# Reading an antibody interface on ribosomal protein bS6

The binder covers two helices of bS6, a small ribosomal subunit protein from Actinomycetota, along with the loops beside them. One helix presents Glu26, Lys30, Glu33, Leu34, Glu36, Phe37 and Asn40, and the other Ala82, Arg85, Val86, Leu87 and Leu89. The loops add Arg19, Glu21, Leu22, Thr23 and the stretch from Ala90 to Val93, with His18 on a nearby strand.

Target sequence: MTKGGDAVLRQYELMTIHRPELTEGEYQQKVSELSEFLANQGAVNHETDSWGKRRLAYKIDHVSEGYYTVSRFESAPAAVDALRRVLSLADDVLRHKVVRPES

Starting antibody Fv: VH: EVQLQQSGAELVRPGALVKLSCKASGFIFTDYYLHWVKQRPEQGLEWIGWILLLSGRTIYDPRFRGKASITADTSSNTAYLQLSSLTSEDAAVYYCATYLLFSSRAMKYWGQGTTLTVSA VL: DIQMTQSPSSLFASLGGKVTITCKASQDISITLAWFQHKPGKGPRLLIHYASRLRPGIPSRFSGSGSGRDYSFSISNLEPEDIATYYCLQYLNLWTFGGGTKLEIK

Here is the predicted structure of the unmutated complex.
Amino acid sequence: MTKGGDAVLRQYELMTIHRPELTEGEYQQKVSELSEFLANQGAVNHETDSWGKRRLAYKIDHVSEGYYTVSRFESAPAAVDALRRVLSLADDVLRHKVVRPES
Amino acid sequence: EVQLQQSGAELVRPGALVKLSCKASGFIFTDYYLHWVKQRPEQGLEWIGWILLLSGRTIYDPRFRGKASITADTSSNTAYLQLSSLTSEDAAVYYCATYLLFSSRAMKYWGQGTTLTVSA
Amino acid sequence: DIQMTQSPSSLFASLGGKVTITCKASQDISITLAWFQHKPGKGPRLLIHYASRLRPGIPSRFSGSGSGRDYSFSISNLEPEDIATYYCLQYLNLWTFGGGTKLEIK
């Protein structure tokens, strides 16, 4: 067993949806917080694709749109666990989903 | 439940240095920003600065640069406010307050306050 | 930096009445404004964030509104426990409190 997951990095894709009432500047600050969080957890090759404000397929918490962000990075699984925990508690995050890309 | 427990009242001399503490419990310390706020009688609330507990990065109101230093010890879940070169202007009640990463930046959780008295 | 002008600095009101407090920002703060209640011996209590969003557990007789630079806070059906000092806070760029409003009930 390697010492923690630090030596074994896996690829992840994170999708987040942020509340629509945020300004563009506030939304960008949240994206920057994500980058800083991931870096502190040892993630590398972090790339972010901001899709902007989009209509939701169905309402979440009484809103019908939100800011979509897709992030790709490599990290230990423990970093993803920490990320999921904090995002599930965050007031300004409507939804998040982490997947491992195929192949 | 989230709790912020601040250190007890301090009586110090002008020109001295003091270090106030704020111990957190009931949440994962490094998921939060922690702020310090000053309250003088008749002066209201003044924001001093914050520390991102994840990284130790700090930002200060310009009026407190050179006066205040904010640090944290993640092993003890404790944040600190150090005030230097104390004068009567520094006598106040000091609060710590927090908000969670990725959330509204309005401080949600507050400590009970620490009274600082400066006398000769 | 962003300056906040809160008025009035003090109020007297009757039980069961209504009061309104205002804050004006030196620039557009895009509803990034909160309202706090502060009583002696305790830490401030967050009532409202994003100008109008009431925090869970805060009675609906508290309300907030506004946009741009101009914001208002109201308490209806005043109760004795509402005796406190109230502050606005902008949190768009750094953090700046208004000067506060001391509410007393006759």
């Amino acid at each position: 067993m390697t010492k923690g997951g630090d030596a074994v990095l896996r690829q992840y894709e994170l999708m987040t949806i942020h509340r629509p009432e945020l300004t563009e500047g506030e939304y960008q600050q949240k994206v920057s917080e994500l980058s800083e969080f991931l870096a502190n957890q040892g993630a590398v090759n972090h790339e972010t694709d901001s899709w902007g404000k989009r209509r939701l397929a169905y309402k979440i918490d009484h809103v019908s749109e939100g800011y979509y962000t897709v992030s790709r990075f490599e990290s230990a699984p423990a970093a993803v666990d920490a990320l999921r925990r904090v995002l599930s508690l965050a007031d300004d995050v409507l939804r998040h989903k982490v997947v491992r890309p195929e192949s | 439940e989230v709790q912020l427990q601040q250190s007890g009242a301090e009586l110090v001399r002008p020109g001295a240095l003091v270090k106030l503490s704020c111990k957190a419990s009931g949440f994962i310390f490094t998921d939060y920003y922690l702020h310090w706020v000053k309250q003088r009688p008749e002066q209201g609330l003044e924001w001093i600065g914050w520390i991102l507990l994840l990284s130790g990065r700090t930002i200060y109101d310009p009026r407190f640069r050179g006066k205040a230093s904010i640090t944290a010890d993640t092993s003890s879940n404790t944040a600190y406010l150090q005030l230097s070169s104390l004068t009567s202007e520094d006598a106040a009640v000091y609060y710590c307050a927090t908000y969670l990463l990725f959330s509204s930046r309005a401080m949600k959780y507050w400590g009970q306050g620490t009274t600082l008295t400066v006398s000769a | 930096d962003i300056q906040m002008t809160q008025s009035p600095s003090s109020l007297f009101a009757s039980l069961g009445g209504k009061v309104t407090i205002t804050c004006k920002a030196s620039q557009d703060i895009s509803i990034t404004l909160a309202w706090f209640q502060h009583k002696p011996g305790k830490g401030p209590r967050l009532l409202i964030h994003y100008a109008s969003r009431l925090r869970p557990g805060i009675p609906s007789r508290f309300s907030g509104s506004g946009s741009g630079r101009d914001y208002s806070f109201s308490i209806s059906n005043l109760e004795p426990e509402d005796i406190a000092t109230y502050y606005c806070l902008q949190y768009l760029n750094l953090w700046t409190f208004g000067g506060g409003t001391k509410l007393e009930i006759k």

Numbering is sequential along each chain. Antibody residues are marked VH or VL, and unmarked residues belong to the target. All structures and binding effects here come from computation, not experiment. Each candidate is built on and compared with the reference, the best design up to that point.

## VH Asp31→Tyr

VH Asp31→Tyr is predicted to stabilize the complex and becomes the reference. The aspartate in CDR-H1 forms a salt bridge with Arg85 and touches Val86. Tyrosine gives up the bridge, keeps Val86 and reaches Phe37, although VH Leu101 loses its own Phe37 contact. Covering this hydrophobic patch seems worth more than the charge pair.

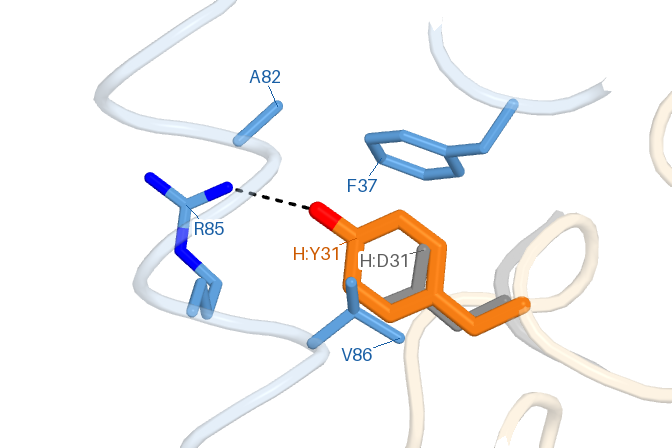
VH Asp31→Tyr beside Phe37, Arg85 and Val86, with the old side chain gray, the new one orange and target residues blue. Each close-up shows one of several predicted models, with close polar atoms joined by dashes; the text counts only contacts that most of the models share.

## VH Tyr31→Met / VL Ser30→His

VH Tyr31→Met / VL Ser30→His is a large predicted loss. Methionine still meets Phe37 and Val86 and adds Ala82, while histidine firms up a marginal contact with Thr23. The contacts do not explain the drop. A flexible chain may replace a ring poorly, but either mutation could be responsible.

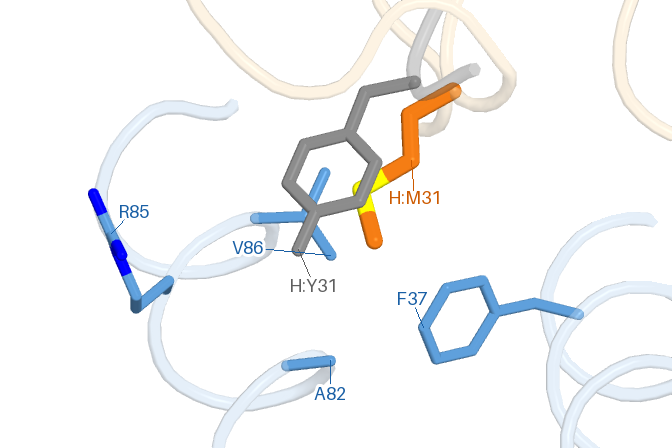
VH Tyr31→Met with Phe37, Ala82, Arg85 and Val86.

## VH Tyr33→Asn / VH Leu54→His

VH Tyr33→Asn / VH Leu54→His ranks far lower. The tyrosine lies against Glu33 and hydrogen-bonds to it, whereas the shorter asparagine hardly reaches. Histidine preserves the leucine's contacts with Glu36, Phe37 and Asn40. Losing the hold on Glu33 is the likelier cause, though the pair is not separated.

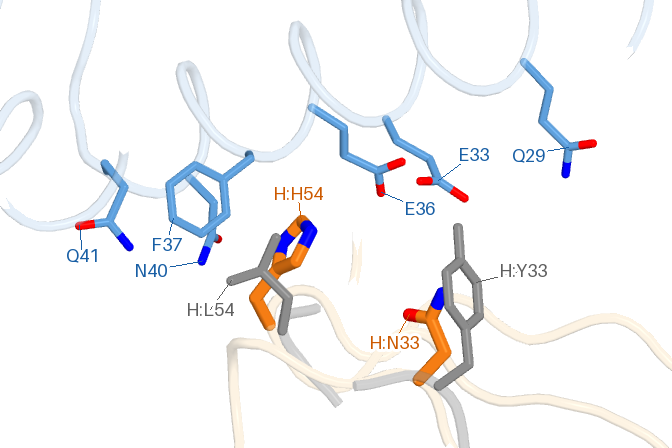
VH Tyr33→Asn / VH Leu54→His near Glu33, Glu36, Phe37 and Asn40.

## VL Thr32→Glu

VL Thr32→Glu is expected to hurt. The threonine in CDR-L1 only grazes Glu26. Glutamate makes fuller contact but brings two negative charges together, and repulsion probably outweighs the added packing.

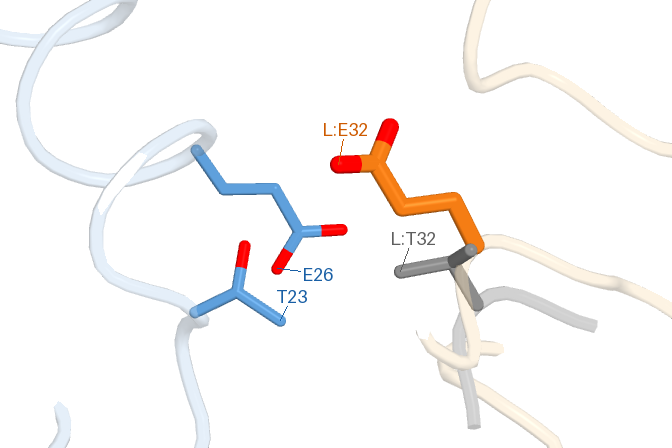
VL Thr32→Glu with Thr23 and Glu26.

## VH Ser55→Val

VH Ser55→Val leaves the ranking about level, so serine stays. A hydrogen bond to Glu36 gives way to a nonpolar contact with the same residue, apparently an even trade.

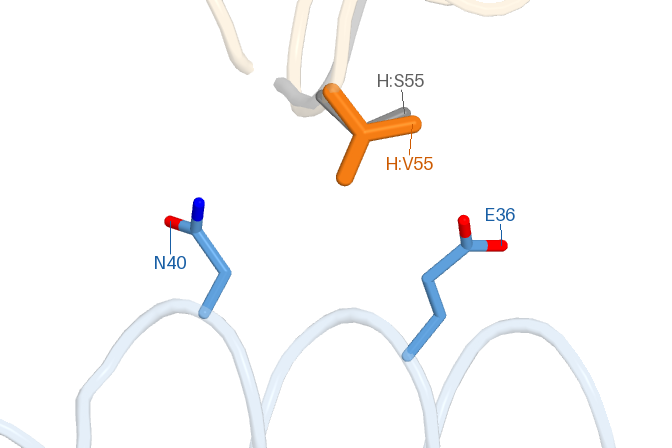
VH Ser55→Val with Glu36 and Asn40.

## VH Leu54→Phe / VL Ile31→His

VH Leu54→Phe / VL Ile31→His is a predicted gain, and both mutations are carried forward. Phenylalanine keeps the contacts with Glu36, Phe37 and Asn40, including the backbone hydrogen bond to Asn40. The isoleucine only brushes Glu21, and histidine has no lasting partner.

Nearby, VH Leu101 now meets Phe37 and Val86, and VH Tyr31 bonds to the Ala82 backbone, while VH Ile28 leaves Arg85. Better packing around Phe37 is a plausible explanation, but neither mutation is tested alone.

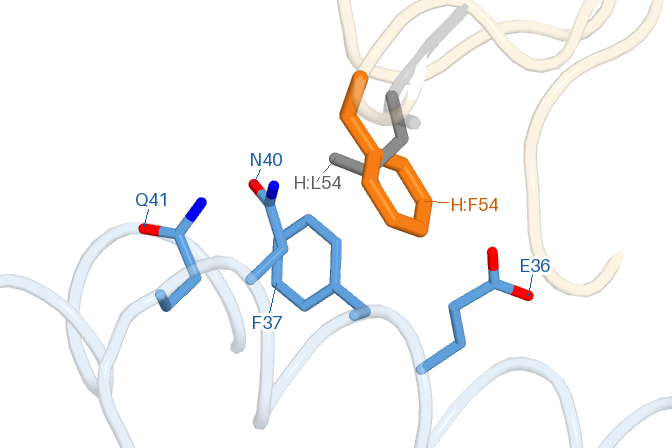
VH Leu54→Phe with Glu36, Phe37 and Asn40.

## VH Arg57→Tyr

VH Arg57→Tyr is predicted to destabilize the complex strongly. The arginine in CDR-H2 forms a salt bridge with Glu36, while tyrosine finds no stable contact. Unlike the bridge to Arg85, this one is surrendered with nothing in return, which likely explains the cost.

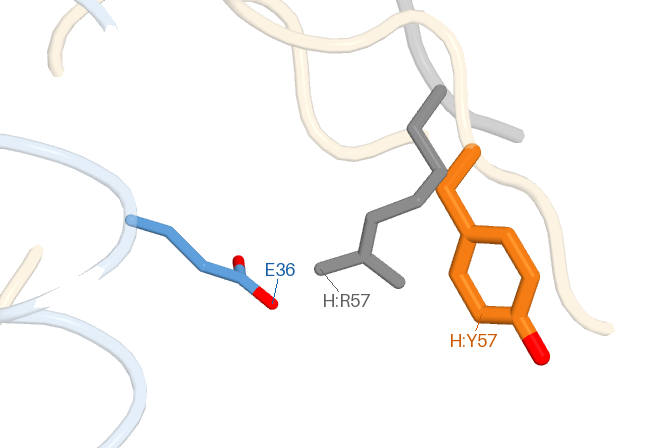
VH Arg57→Tyr with Glu36.

## VH Ser55→His

For VH Ser55→His, the predicted effect is negative. Histidine rests against Glu36 without the serine's hydrogen bond. Valine loses that bond at no evident cost, so the ring's bulk or shape is the more likely problem.

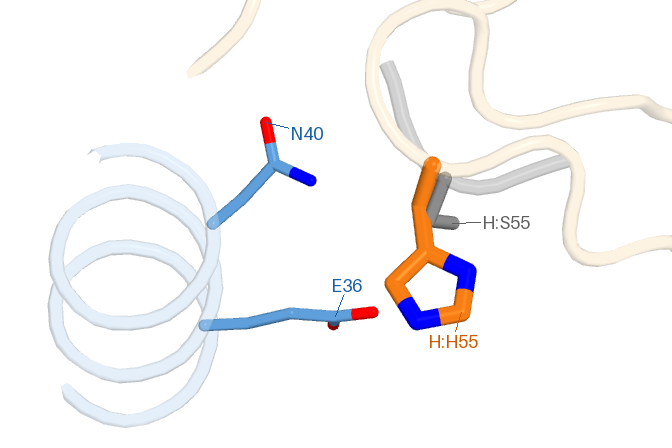
VH Ser55→His with Glu36 and Asn40.

## VH Ser103→Glu / VL Arg53→Tyr

VH Ser103→Glu / VL Arg53→Tyr ranks much lower. Glutamate retains the serine's hydrogen bonds to Lys30 and the Asp91 backbone, but puts its charge close to Asp91, and VH Ser104 loses its bond to that residue. Tyrosine touches Glu21 and removes an awkward approach to Arg19, yet forfeits a salt bridge with Asp92. Both mutations make the binder more negative beside an acidic loop, so both may contribute.

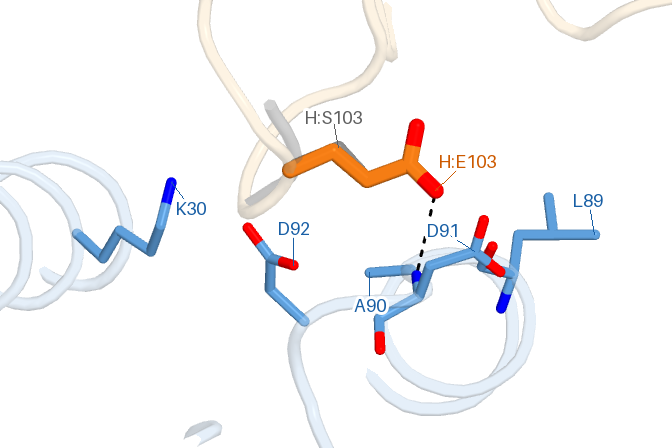
VH Ser103→Glu with Lys30, Ala90, Asp91 and Asp92.

## VH Tyr31→Glu

VH Tyr31→Glu is a predicted loss. In the current reference, tyrosine covers Phe37, Arg85 and Val86 and hydrogen-bonds to Arg85 and the Ala82 backbone. Glutamate restores a salt bridge to Arg85 and keeps Val86, but abandons Phe37 and Ala82. Again the ring appears more useful than an acid.

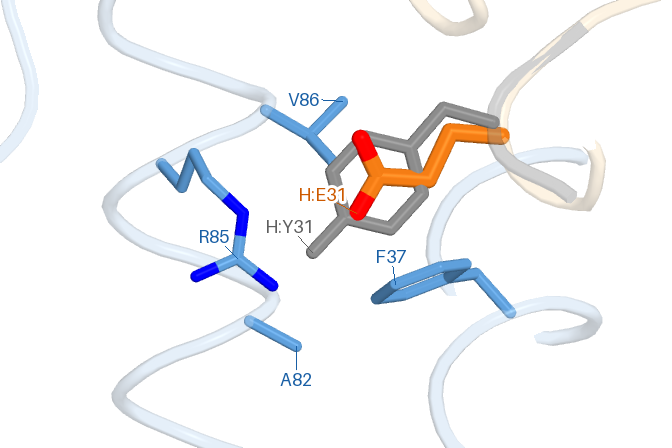
VH Tyr31→Glu with Phe37, Ala82, Arg85 and Val86.

## VL Arg55→His

VL Arg55→His is predicted to be neutral and is not kept. The arginine pairs with Asp91 in the starting design, but has no persistent contact in the reference. Histidine has none either, so little seems to be at stake.

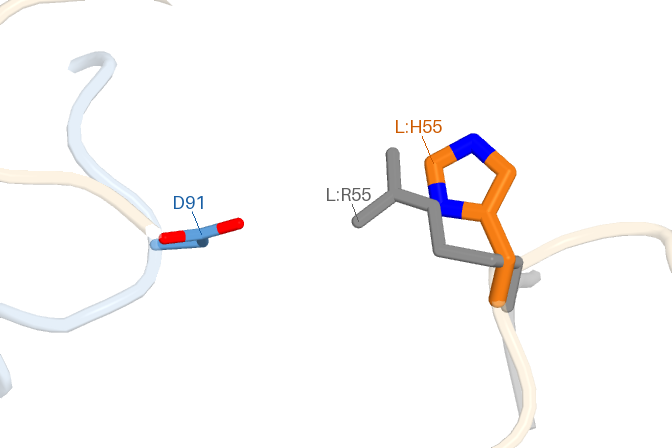
VL Arg55→His with Asp91.

## VH Phe102→Asn

VH Phe102→Asn is expected to help and gives a new reference. In CDR-H3, the phenylalanine sits among Glu33, Leu34, Phe37, Val86 and Leu87, with a backbone hydrogen bond to Glu33. Asparagine keeps that bond and the Leu34 contact, and now touches Lys30 and Val93. It also hydrogen-bonds to His18, Glu33 and the Lys30 backbone, while its main chain pairs with that of Asp92.

The site looks hydrophobic, but it holds polar groups that a phenyl ring cannot satisfy. An amide both donates and accepts hydrogen bonds, which probably repays the lost packing.

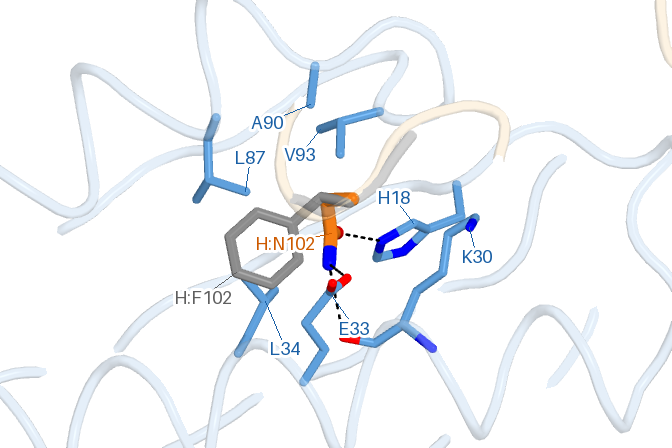
VH Phe102→Asn among His18, Lys30, Glu33, Leu34 and Val93.

## VH Asn102→Thr

VH Asn102→Thr is predicted to destabilize the complex sharply. Only the backbone bond to Glu33 and the Leu34 contact survive. Being small and polar is evidently not enough, since threonine offers neither the amide's network nor the phenylalanine's broad packing.

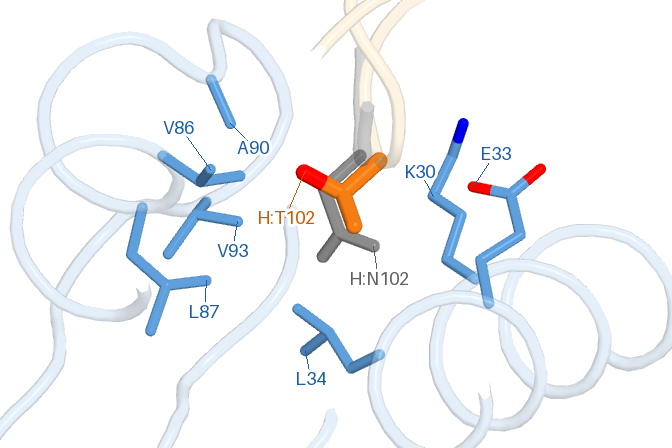
VH Asn102→Thr with Lys30, Glu33, Leu34 and Val93.

## VH Tyr31→Trp / VL Ser30→Tyr

VH Tyr31→Trp / VL Ser30→Tyr ranks about the same, and the reference stands. Tryptophan covers Phe37, Ala82, Arg85 and Val86 just as tyrosine does, and the new VL tyrosine leans on Thr23, which serine scarcely meets. A larger ring seems tolerated at VH 31, unless the two mutations offset each other.

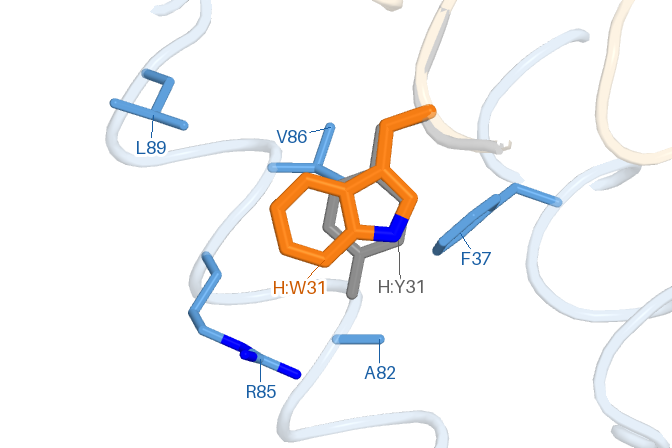
VH Tyr31→Trp with Phe37, Ala82, Arg85 and Val86.

## VH Leu101→His / VH Ser103→Glu

VH Leu101→His / VH Ser103→Glu is a large predicted loss. In the reference, leucine contacts Glu33, Phe37 and Val86, and serine bonds to Lys30 and Asp91. The candidate cannot be placed reliably on the target, so its contacts are unknown. A polar ring on the hydrophobic patch and an acid near Asp91 are both suspects.

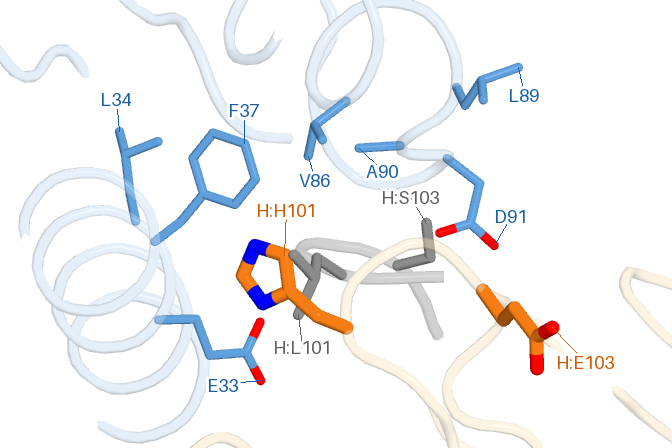
VH Leu101→His / VH Ser103→Glu with Glu33, Phe37, Val86 and Asp91.

## VH Ser103→Ala

VH Ser103→Ala makes little predicted difference, and serine is retained. The backbone bond to Lys30 persists while the bond to the Asp91 backbone disappears, suggesting that the hydroxyl is dispensable.

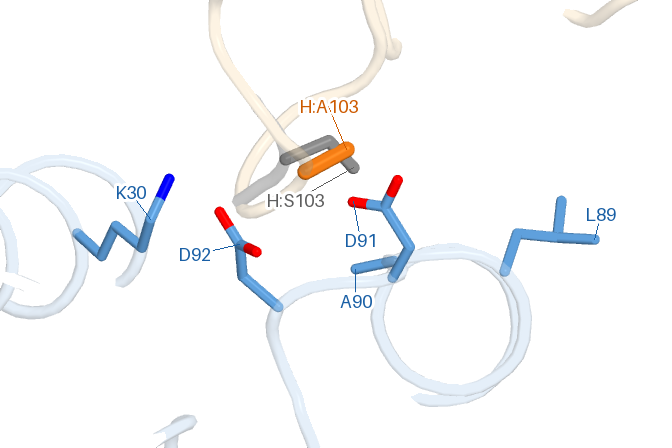
VH Ser103→Ala with Lys30 and Asp91.

## VH Leu100→Val

VH Leu100→Val ranks level with the reference and is not adopted. Valine keeps Leu89 but no longer reaches Ala90, a contact that appears to matter little.

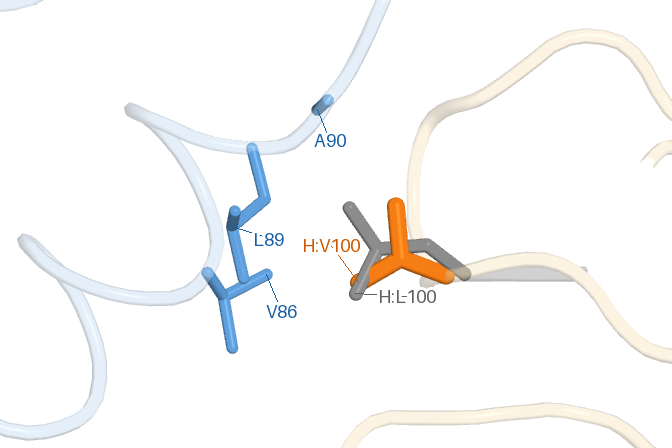
VH Leu100→Val with Val86, Leu89 and Ala90.

## VH Arg57→Lys / VH Leu101→Gln

VH Arg57→Lys / VH Leu101→Gln is expected to hurt badly. Lysine keeps the positive charge but does not maintain the bridge to Glu36. Glutamine retains the leucine's neighbors, Glu33, Phe37 and Val86, while placing an amide against the two nonpolar ones. Either could be costly, and a new salt bridge from VH Lys108 to Asp91 does not rescue the candidate.

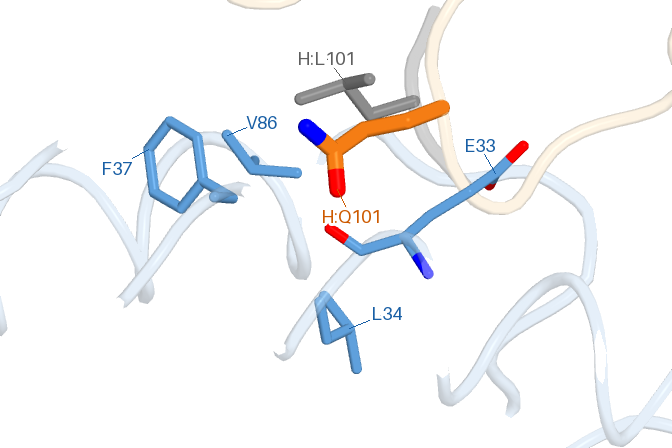
VH Leu101→Gln with Glu33, Leu34, Phe37 and Val86.

## What this target wants from a binder

The best design carries VH Asp31→Tyr / VH Leu54→Phe / VH Phe102→Asn / VL Ile31→His. It ranks far higher than the start, and its interface is modelled with confidence.

Final sequence: VH: EVQLQQSGAELVRPGALVKLSCKASGFIFTYYYLHWVKQRPEQGLEWIGWILLFSGRTIYDPRFRGKASITADTSSNTAYLQLSSLTSEDAAVYYCATYLLNSSRAMKYWGQGTTLTVSA VL: DIQMTQSPSSLFASLGGKVTITCKASQDISHTLAWFQHKPGKGPRLLIHYASRLRPGIPSRFSGSGSGRDYSFSISNLEPEDIATYYCLQYLNLWTFGGGTKLEIK

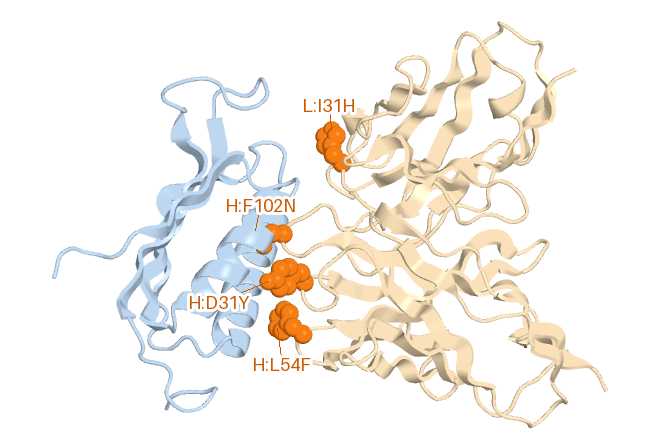
The final complex, with the target pale blue, the binder pale orange and side chains that differ from the start as orange spheres.

The predictions favor an aromatic ring at VH 31 over Phe37 and Val86, asparagine at VH 102 to link His18, Lys30 and Glu33, and arginine at VH 57 opposite Glu36. On weaker evidence from paired mutations, they also favor VH Phe54 and VH Leu101 around Phe37, VH Tyr33 on Glu33, and VL Arg53 beside Glu21 and Asp92.

There is some freedom elsewhere: serine or valine at VH 55, leucine or valine at VH 100, and serine or alanine at VH 103. The predictions argue against acids at VH 31 or facing Glu26, histidine at VH 55 and threonine at VH 102. Glutamate near Asp91 and polar residues at VH 101 also look best avoided, although they appear only in double mutants.